Scientist: The target is 50S ribosomal protein L7ae from unclassified Eubacteriales: MLENKIYSMLSLCQRAGKLCSGSFTCEKAIKNGKCKVLIIAEDVTGNTKPDFENMCKYYKVPMYTFSSKEKLGKYIGKSERAVVGIMDNNFATKIEGMLKQV

The starting nanobody, numbered sequentially like the target, is: QVQLVESGGGLVQAGGSLRLACIASGRTFSIGLMAWFRQAPGKEREFVAAIGWNTELSYYGESVKGRFTISRDNAKNTVYLQMNRLKPEDTAVYFCAAREKQRSVTSGGSLEYFWGQGTQVTVSS

Colleague: All structures and binding changes here are a computational model's predictions, not experimental observations.

Scientist: What happens with aspartate in place of Glu56, in the binder's CDR2?

Colleague: The variant is a comparable predicted binder, so the starting design remains the current lead. The shorter acid still rests against target Met1, and losing a backbone hydrogen bond to target Glu3 appears to cost little.

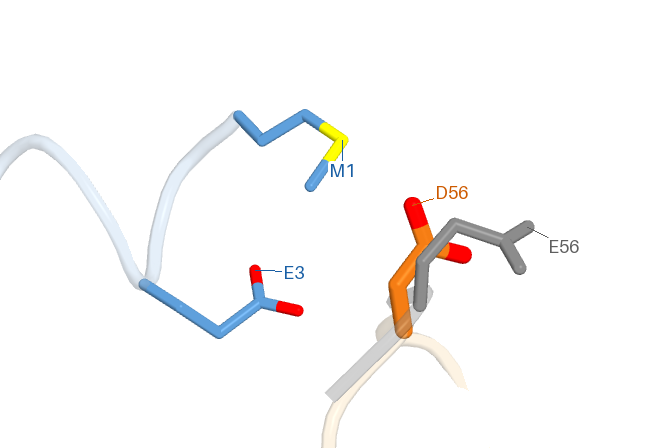
Aspartate in place of Glu56 near target Met1 and Glu3, with the old side chain gray, the new one orange and target residues blue. Each close-up shows one of several predicted models, with close polar atoms joined by dashes; the text follows the consensus of the predictions, so the two can differ.

Scientist: And isoleucine in place of Leu111, in CDR3?

Colleague: Predicted binding is about the same, so leucine stays. Isoleucine keeps touching target Lys49 and Met63, trades Glu53 and Tyr64 for Thr65, and drops a backbone hydrogen bond to Lys49. This patch seems to accept either aliphatic shape.

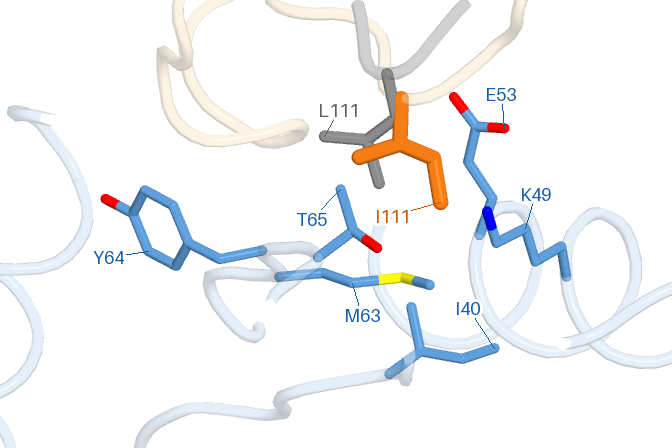
Isoleucine in place of Leu111, with target Lys49, Met63 and Thr65.

Scientist: What about tryptophan in place of Tyr59, lysine in place of Arg99 and alanine in place of Gln102?

Colleague: That is a far poorer predicted binder, with no reliable placement on the target. In the current lead, Tyr59 lies against target Glu42, Ser67 and Ser68, Arg99 forms a salt bridge with Glu42, and Gln102 hydrogen-bonds to the target's backbone. Disturbing any of these could be responsible.

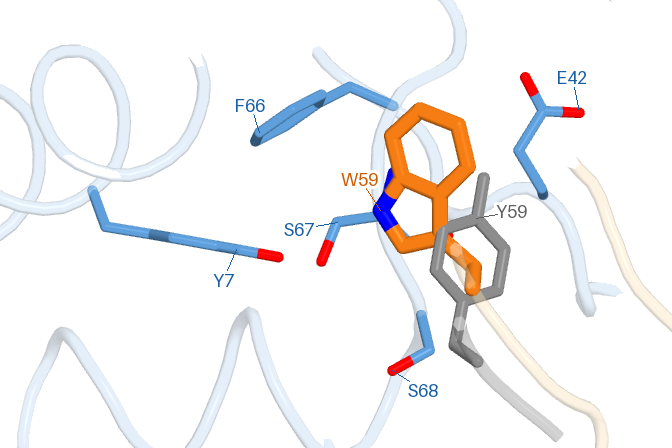
Tryptophan in place of Tyr59, with target Glu42, Ser67 and Ser68.

Scientist: How about asparagine in place of Glu56, leucine in place of Tyr59 and tyrosine in place of Glu112?

Colleague: This far better predicted binder becomes the current lead. Asn56 keeps the backbone bond to target Glu3, while Leu59 stays against target Glu42 and Ser67 and exchanges Ser68 for Lys71. Neither residue at binder position 112 makes a steady contact. Removing an acid near Glu3 may ease repulsion, but no single mutation can take the credit.

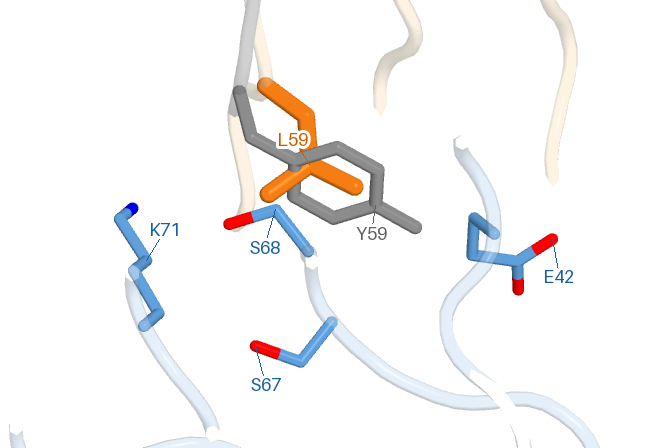
Leucine in place of Tyr59, with target Glu42, Ser67, Ser68 and Lys71.

Scientist: Suppose we have serine in place of Thr55, leucine in place of Asn56 and tyrosine in place of Arg103?

Colleague: The result is a much poorer predicted binder. Leu56 leans on target Met1 and lacks the backbone bond to Glu3, while binder positions 55 and 103 only graze the target before and after. Aspartate loses that same bond without clear harm, so the contacts leave the drop unexplained.

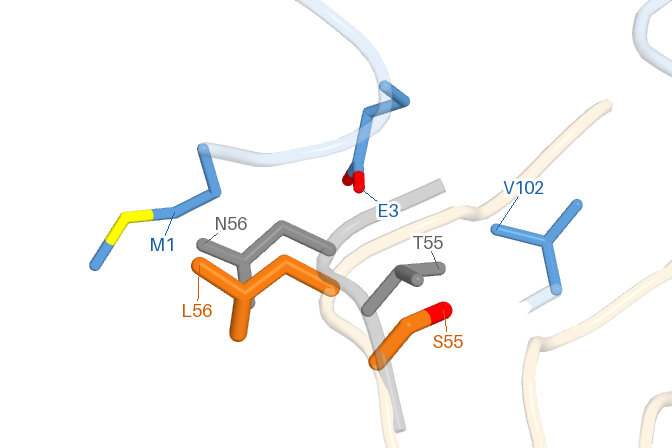
Leucine in place of Asn56 and serine in place of Thr55, with target Met1, Glu3 and Val102.

Scientist: What does lysine in place of Leu57 do?

Colleague: It makes a far poorer predicted binder. Both side chains lie against target Glu3, but lysine forms no salt bridge with it. Glu3 also loses its bond with binder Asn56 and gains one with Thr55. This CDR2 site may suit a nonpolar side chain better than an unpaired charge.

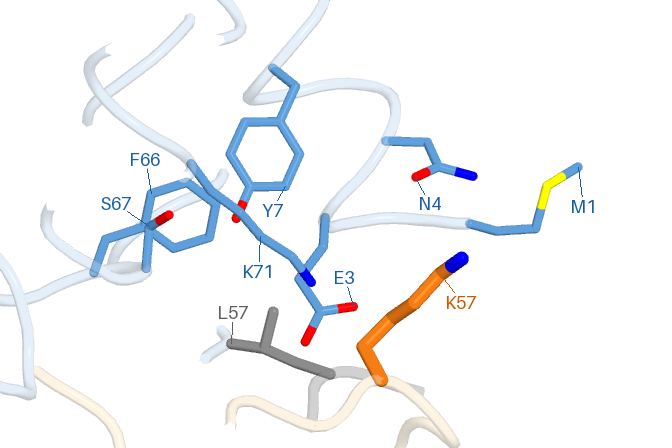
Lysine in place of Leu57, with target Glu3, Tyr7 and Phe66.

Scientist: And isoleucine in place of Leu111, now on the current lead?

Colleague: Again it is a comparable predicted binder, and leucine stays. Isoleucine keeps target Thr65 and gains Lys49 but leaves Glu53, Met63 and Tyr64. A new backbone bond between binder Val105 and target Met63 may offset those losses.

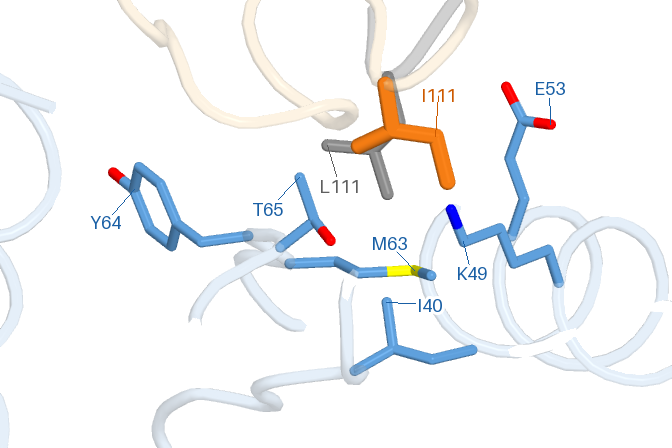
Isoleucine in place of Leu111, with target Lys49, Glu53, Met63, Tyr64 and Thr65.

Scientist: What about serine in place of Tyr113, in CDR3?

Colleague: That variant is a much poorer predicted binder. Tyrosine hydrogen-bonds to target Glu42, whereas the small serine finds no steady partner. The effect seems to spread, since binder Phe47 loses target Asp43, and binder Ser58 and Leu59 lose target Lys71.

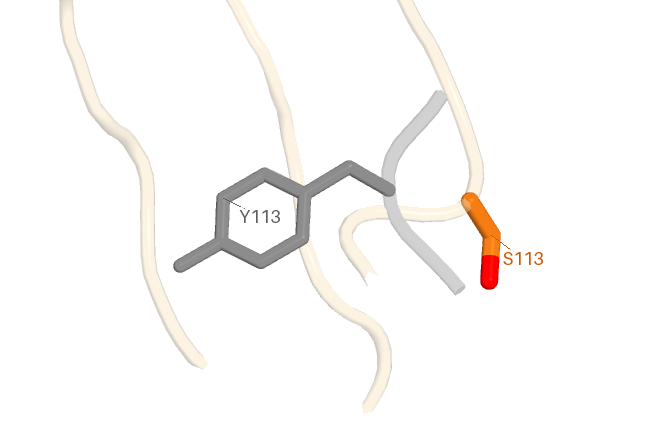
Serine in place of Tyr113, with the old binder laid onto the new pose.

Scientist: And proline in place of Tyr113?

Colleague: It too is a far poorer predicted binder. Proline makes no lasting contact, and binder Arg99 comes away from target Thr65. Binder Tyr112 takes over hydrogen bonding to target Glu42, which suggests that such a bond alone cannot replace Tyr113.

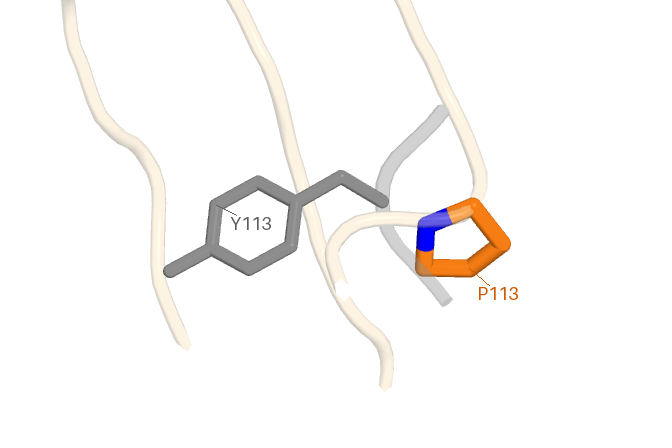
Proline in place of Tyr113, with the old binder laid onto the new pose.

Scientist: What comes of tyrosine in place of Asn56, arginine in place of Ser104 and isoleucine in place of Thr106?

Colleague: Together they give a poorer predicted binder. Tyr56 keeps the backbone bond to target Glu3 and adds Met1. Arg104 gains a salt bridge with target Glu96 but leaves Tyr64, Ile106 loses target Lys60 and Val61, and neighboring Val105 loses target Lys57. Loosening this stretch of CDR3 may outweigh the new charge pair.

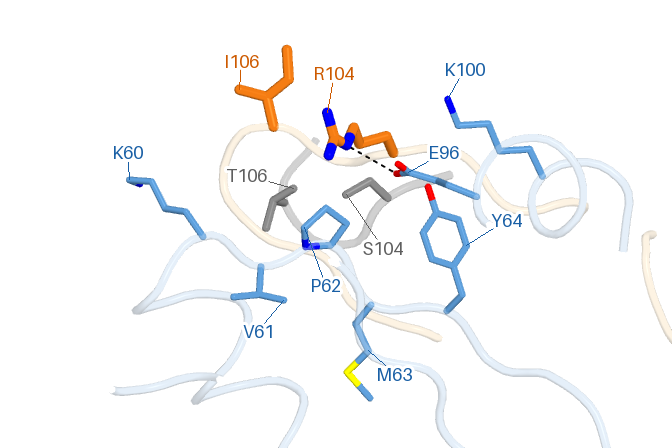
Arginine in place of Ser104 and isoleucine in place of Thr106, with target Lys60, Tyr64 and Glu96.

Scientist: How about serine in place of Asn56, glycine in place of Ser58 and lysine in place of Tyr113?

Colleague: This is a far poorer predicted binder, and it sits differently on the target. Ser56 adds a hydrogen bond to target Glu3, but Gly58 loses the backbone bond to target Lys71. Lys113 fails to engage target Glu42 despite their opposite charges. The individual effects cannot be separated.

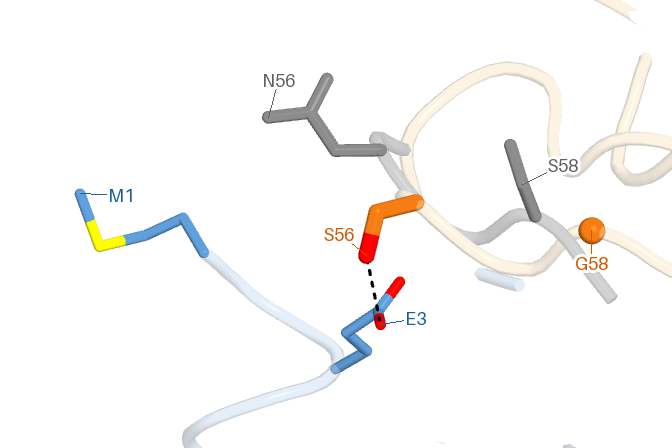
Serine in place of Asn56 and glycine in place of Ser58, with target Met1 and Glu3.

Scientist: What about leucine in place of Glu100, asparagine in place of Gln102 and isoleucine in place of Leu111?

Colleague: The variant is a better predicted binder and becomes the current lead. Asn102 keeps glutamine's contact with target Tyr64 and its bond to the Thr65 backbone, adding bonds to the backbone of target Leu99 and Val102. Leu100 has no steady contact, and Ile111 meets target Lys49 and Thr65. Since isoleucine alone changes little, the shorter amide or the removed acid may be what helps.

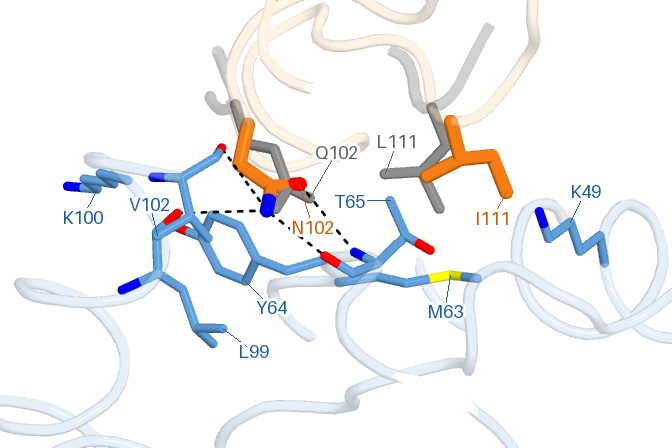
Asparagine in place of Gln102 and isoleucine in place of Leu111, with target Lys49, Thr65, Leu99 and Val102.

Scientist: Then glutamine in place of Asn102, lysine in place of Arg103 and phenylalanine in place of Ile111?

Colleague: Those yield a much poorer predicted binder. Gln102 loses the backbone-to-backbone bond with target Val102, and binder position 103 stays peripheral. Phe111 adds target Glu53, Met63 and Tyr64, yet binder Tyr112 loses its bond to Glu53, and Arg99 fits less closely against target Glu42. The bulky ring may displace its neighbors, though it is not tested alone.

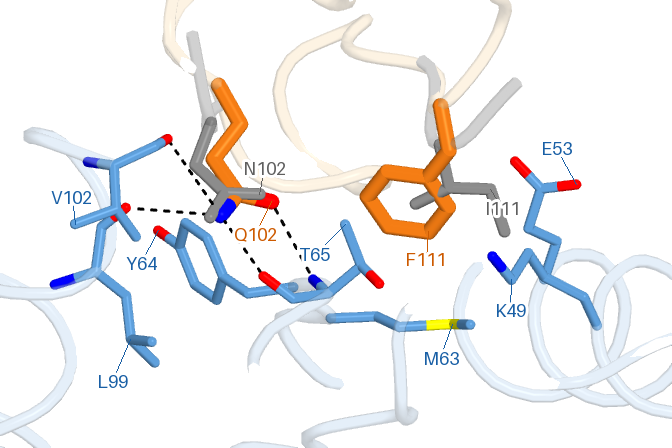
Glutamine in place of Asn102 and phenylalanine in place of Ile111, with target Glu53, Tyr64 and Val102.

Scientist: What does phenylalanine in place of Tyr113 do?

Colleague: It gives a better predicted binder, carried forward as the current lead. Without the hydroxyl, the hydrogen bonds to target Glu42 vanish and the ring only brushes Glu42 and Lys49, while binder Tyr112 settles against Lys49. Given the serine, proline and lysine variants, the ring seems to be what matters, perhaps by supporting CDR3's shape.

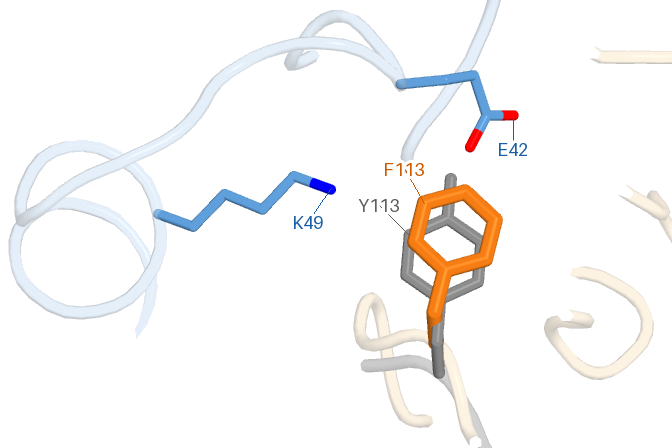
Phenylalanine in place of Tyr113, with target Glu42 and Lys49.

Scientist: And leucine in place of the binder's Arg99?

Colleague: That is a far poorer predicted binder, and its bound position is uncertain. Arginine pairs with target Glu42, rests on Thr65 and hydrogen-bonds to the backbone of Val102. Leucine's side chain offers neither charge nor hydrogen-bond donors, so it probably removes an anchor.

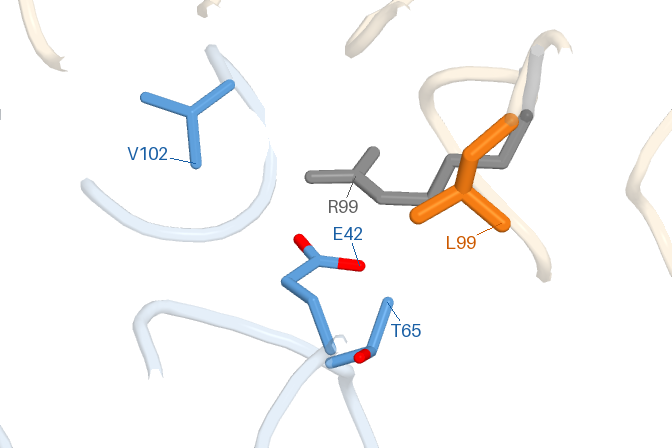
Leucine in place of Arg99, laid onto the earlier design's pose, with target Glu42, Thr65 and Val102.

Scientist: How does glutamine in place of Tyr112 fare?

Colleague: The mutation produces a much poorer predicted binder. Glutamine still hydrogen-bonds to target Glu53 but loses tyrosine's close fit against Lys49 and Glu53. Binder Leu57 also leaves target Tyr7. A broad ring lying along those long target side chains appears to give something the bond alone cannot.

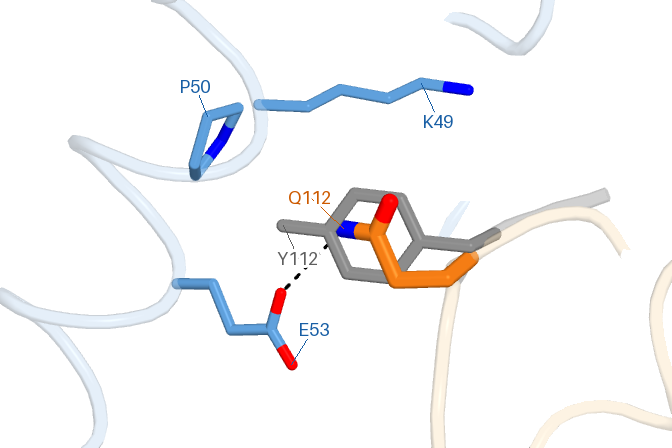
Glutamine in place of Tyr112, with target Lys49, Pro50 and Glu53.

Scientist: What about methionine in place of Leu59, glycine in place of Ser104 and phenylalanine in place of Tyr112?

Colleague: The combination is a far poorer predicted binder. Met59 loses target Lys71, Gly104 gives up serine's fit against target Pro62 and Tyr64 and its bond to the Met63 backbone, and Phe112 holds no steady contact. Tyr112's hydroxyl may help seat its ring, but any of these losses could contribute.

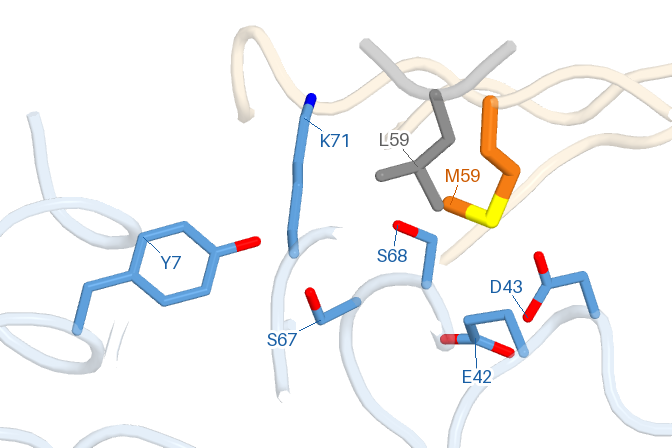
Methionine in place of Leu59, with target Glu42, Ser67, Ser68 and Lys71.

Scientist: And lysine in place of Asn56, phenylalanine in place of Leu59 and phenylalanine in place of Asn102?

Colleague: They make a much poorer predicted binder. Lys56 loses target Met1, and Phe59 loses target Lys71. Phe102 merely skims target Lys100, abandoning Tyr64 and the bonds to Thr65, Leu99 and Val102. A ring cannot replace an amide's hydrogen bonds, which plausibly explains part of the drop.

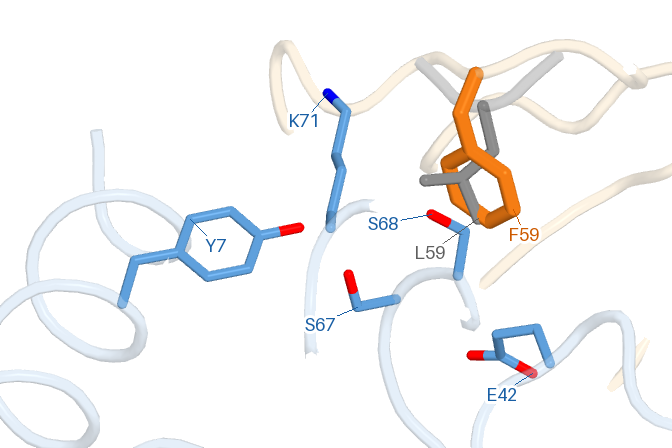
Phenylalanine in place of Leu59, with target Glu42, Ser67, Ser68 and Lys71.

Scientist: What happens with glycine in place of Leu33, lysine in place of Leu57 and valine in place of Arg103?

Colleague: It is a far poorer predicted binder, with no dependable bound arrangement. In the current lead, CDR1's Leu33 touches target Glu42, Leu57 lies against target Glu3 and Tyr7, and Arg103 hardly participates. Lys57 is harmful alone in an earlier variant, so it probably contributes here.

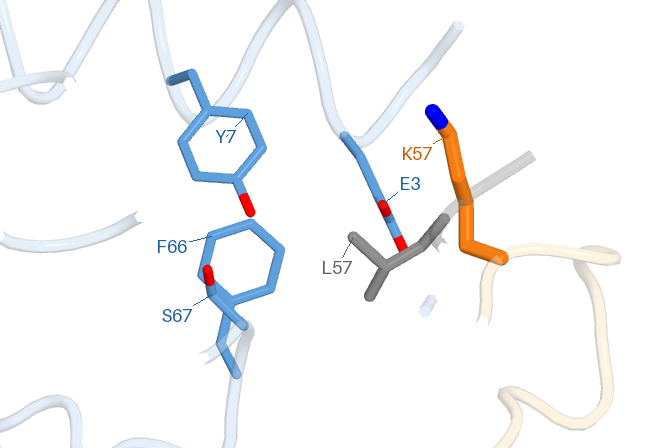
Lysine in place of Leu57, with target Glu3, Tyr7, Phe66 and Ser67.

Scientist: Which design is best overall?

Colleague: The one carrying Asn56, Leu59, Leu100, Asn102, Ile111, Tyr112 and Phe113. It is a far better predicted binder than the start, with a confidently modelled interface: QVQLVESGGGLVQAGGSLRLACIASGRTFSIGLMAWFRQAPGKEREFVAAIGWNTNLSLYGESVKGRFTISRDNAKNTVYLQMNRLKPEDTAVYFCAARLKNRSVTSGGSIYFFWGQGTQVTVSS

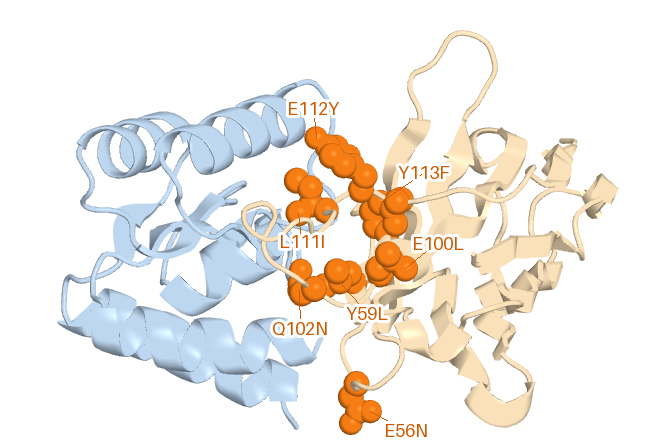
The whole final complex, with the target pale blue, the binder pale orange and side chains that differ from the start as orange spheres.

Scientist: So what does this target want from a binder?

Colleague: From single mutations, the predictions favor arginine at binder position 99 to pair with target Glu42, leucine at 57 against target Glu3 and Tyr7, and tyrosine at 112 along target Lys49 and Glu53. At binder position 113 they favor an aromatic ring, preferably phenylalanine.

Less certainly, combined mutations point to asparagine at binder position 102 and serine at 104 for bonding to the target's backbone, threonine at 106, asparagine at 56, and leucine at 59 reaching target Lys71. Binder position 111 accepts leucine or isoleucine.

The predictions argue against lysine at binder position 57, removing Arg99, or stripping the rings from 112 and 113, and more tentatively against bulky rings at 59, 102 and 111. An added salt bridge or broader contact need not improve predicted binding when neighboring contacts are lost.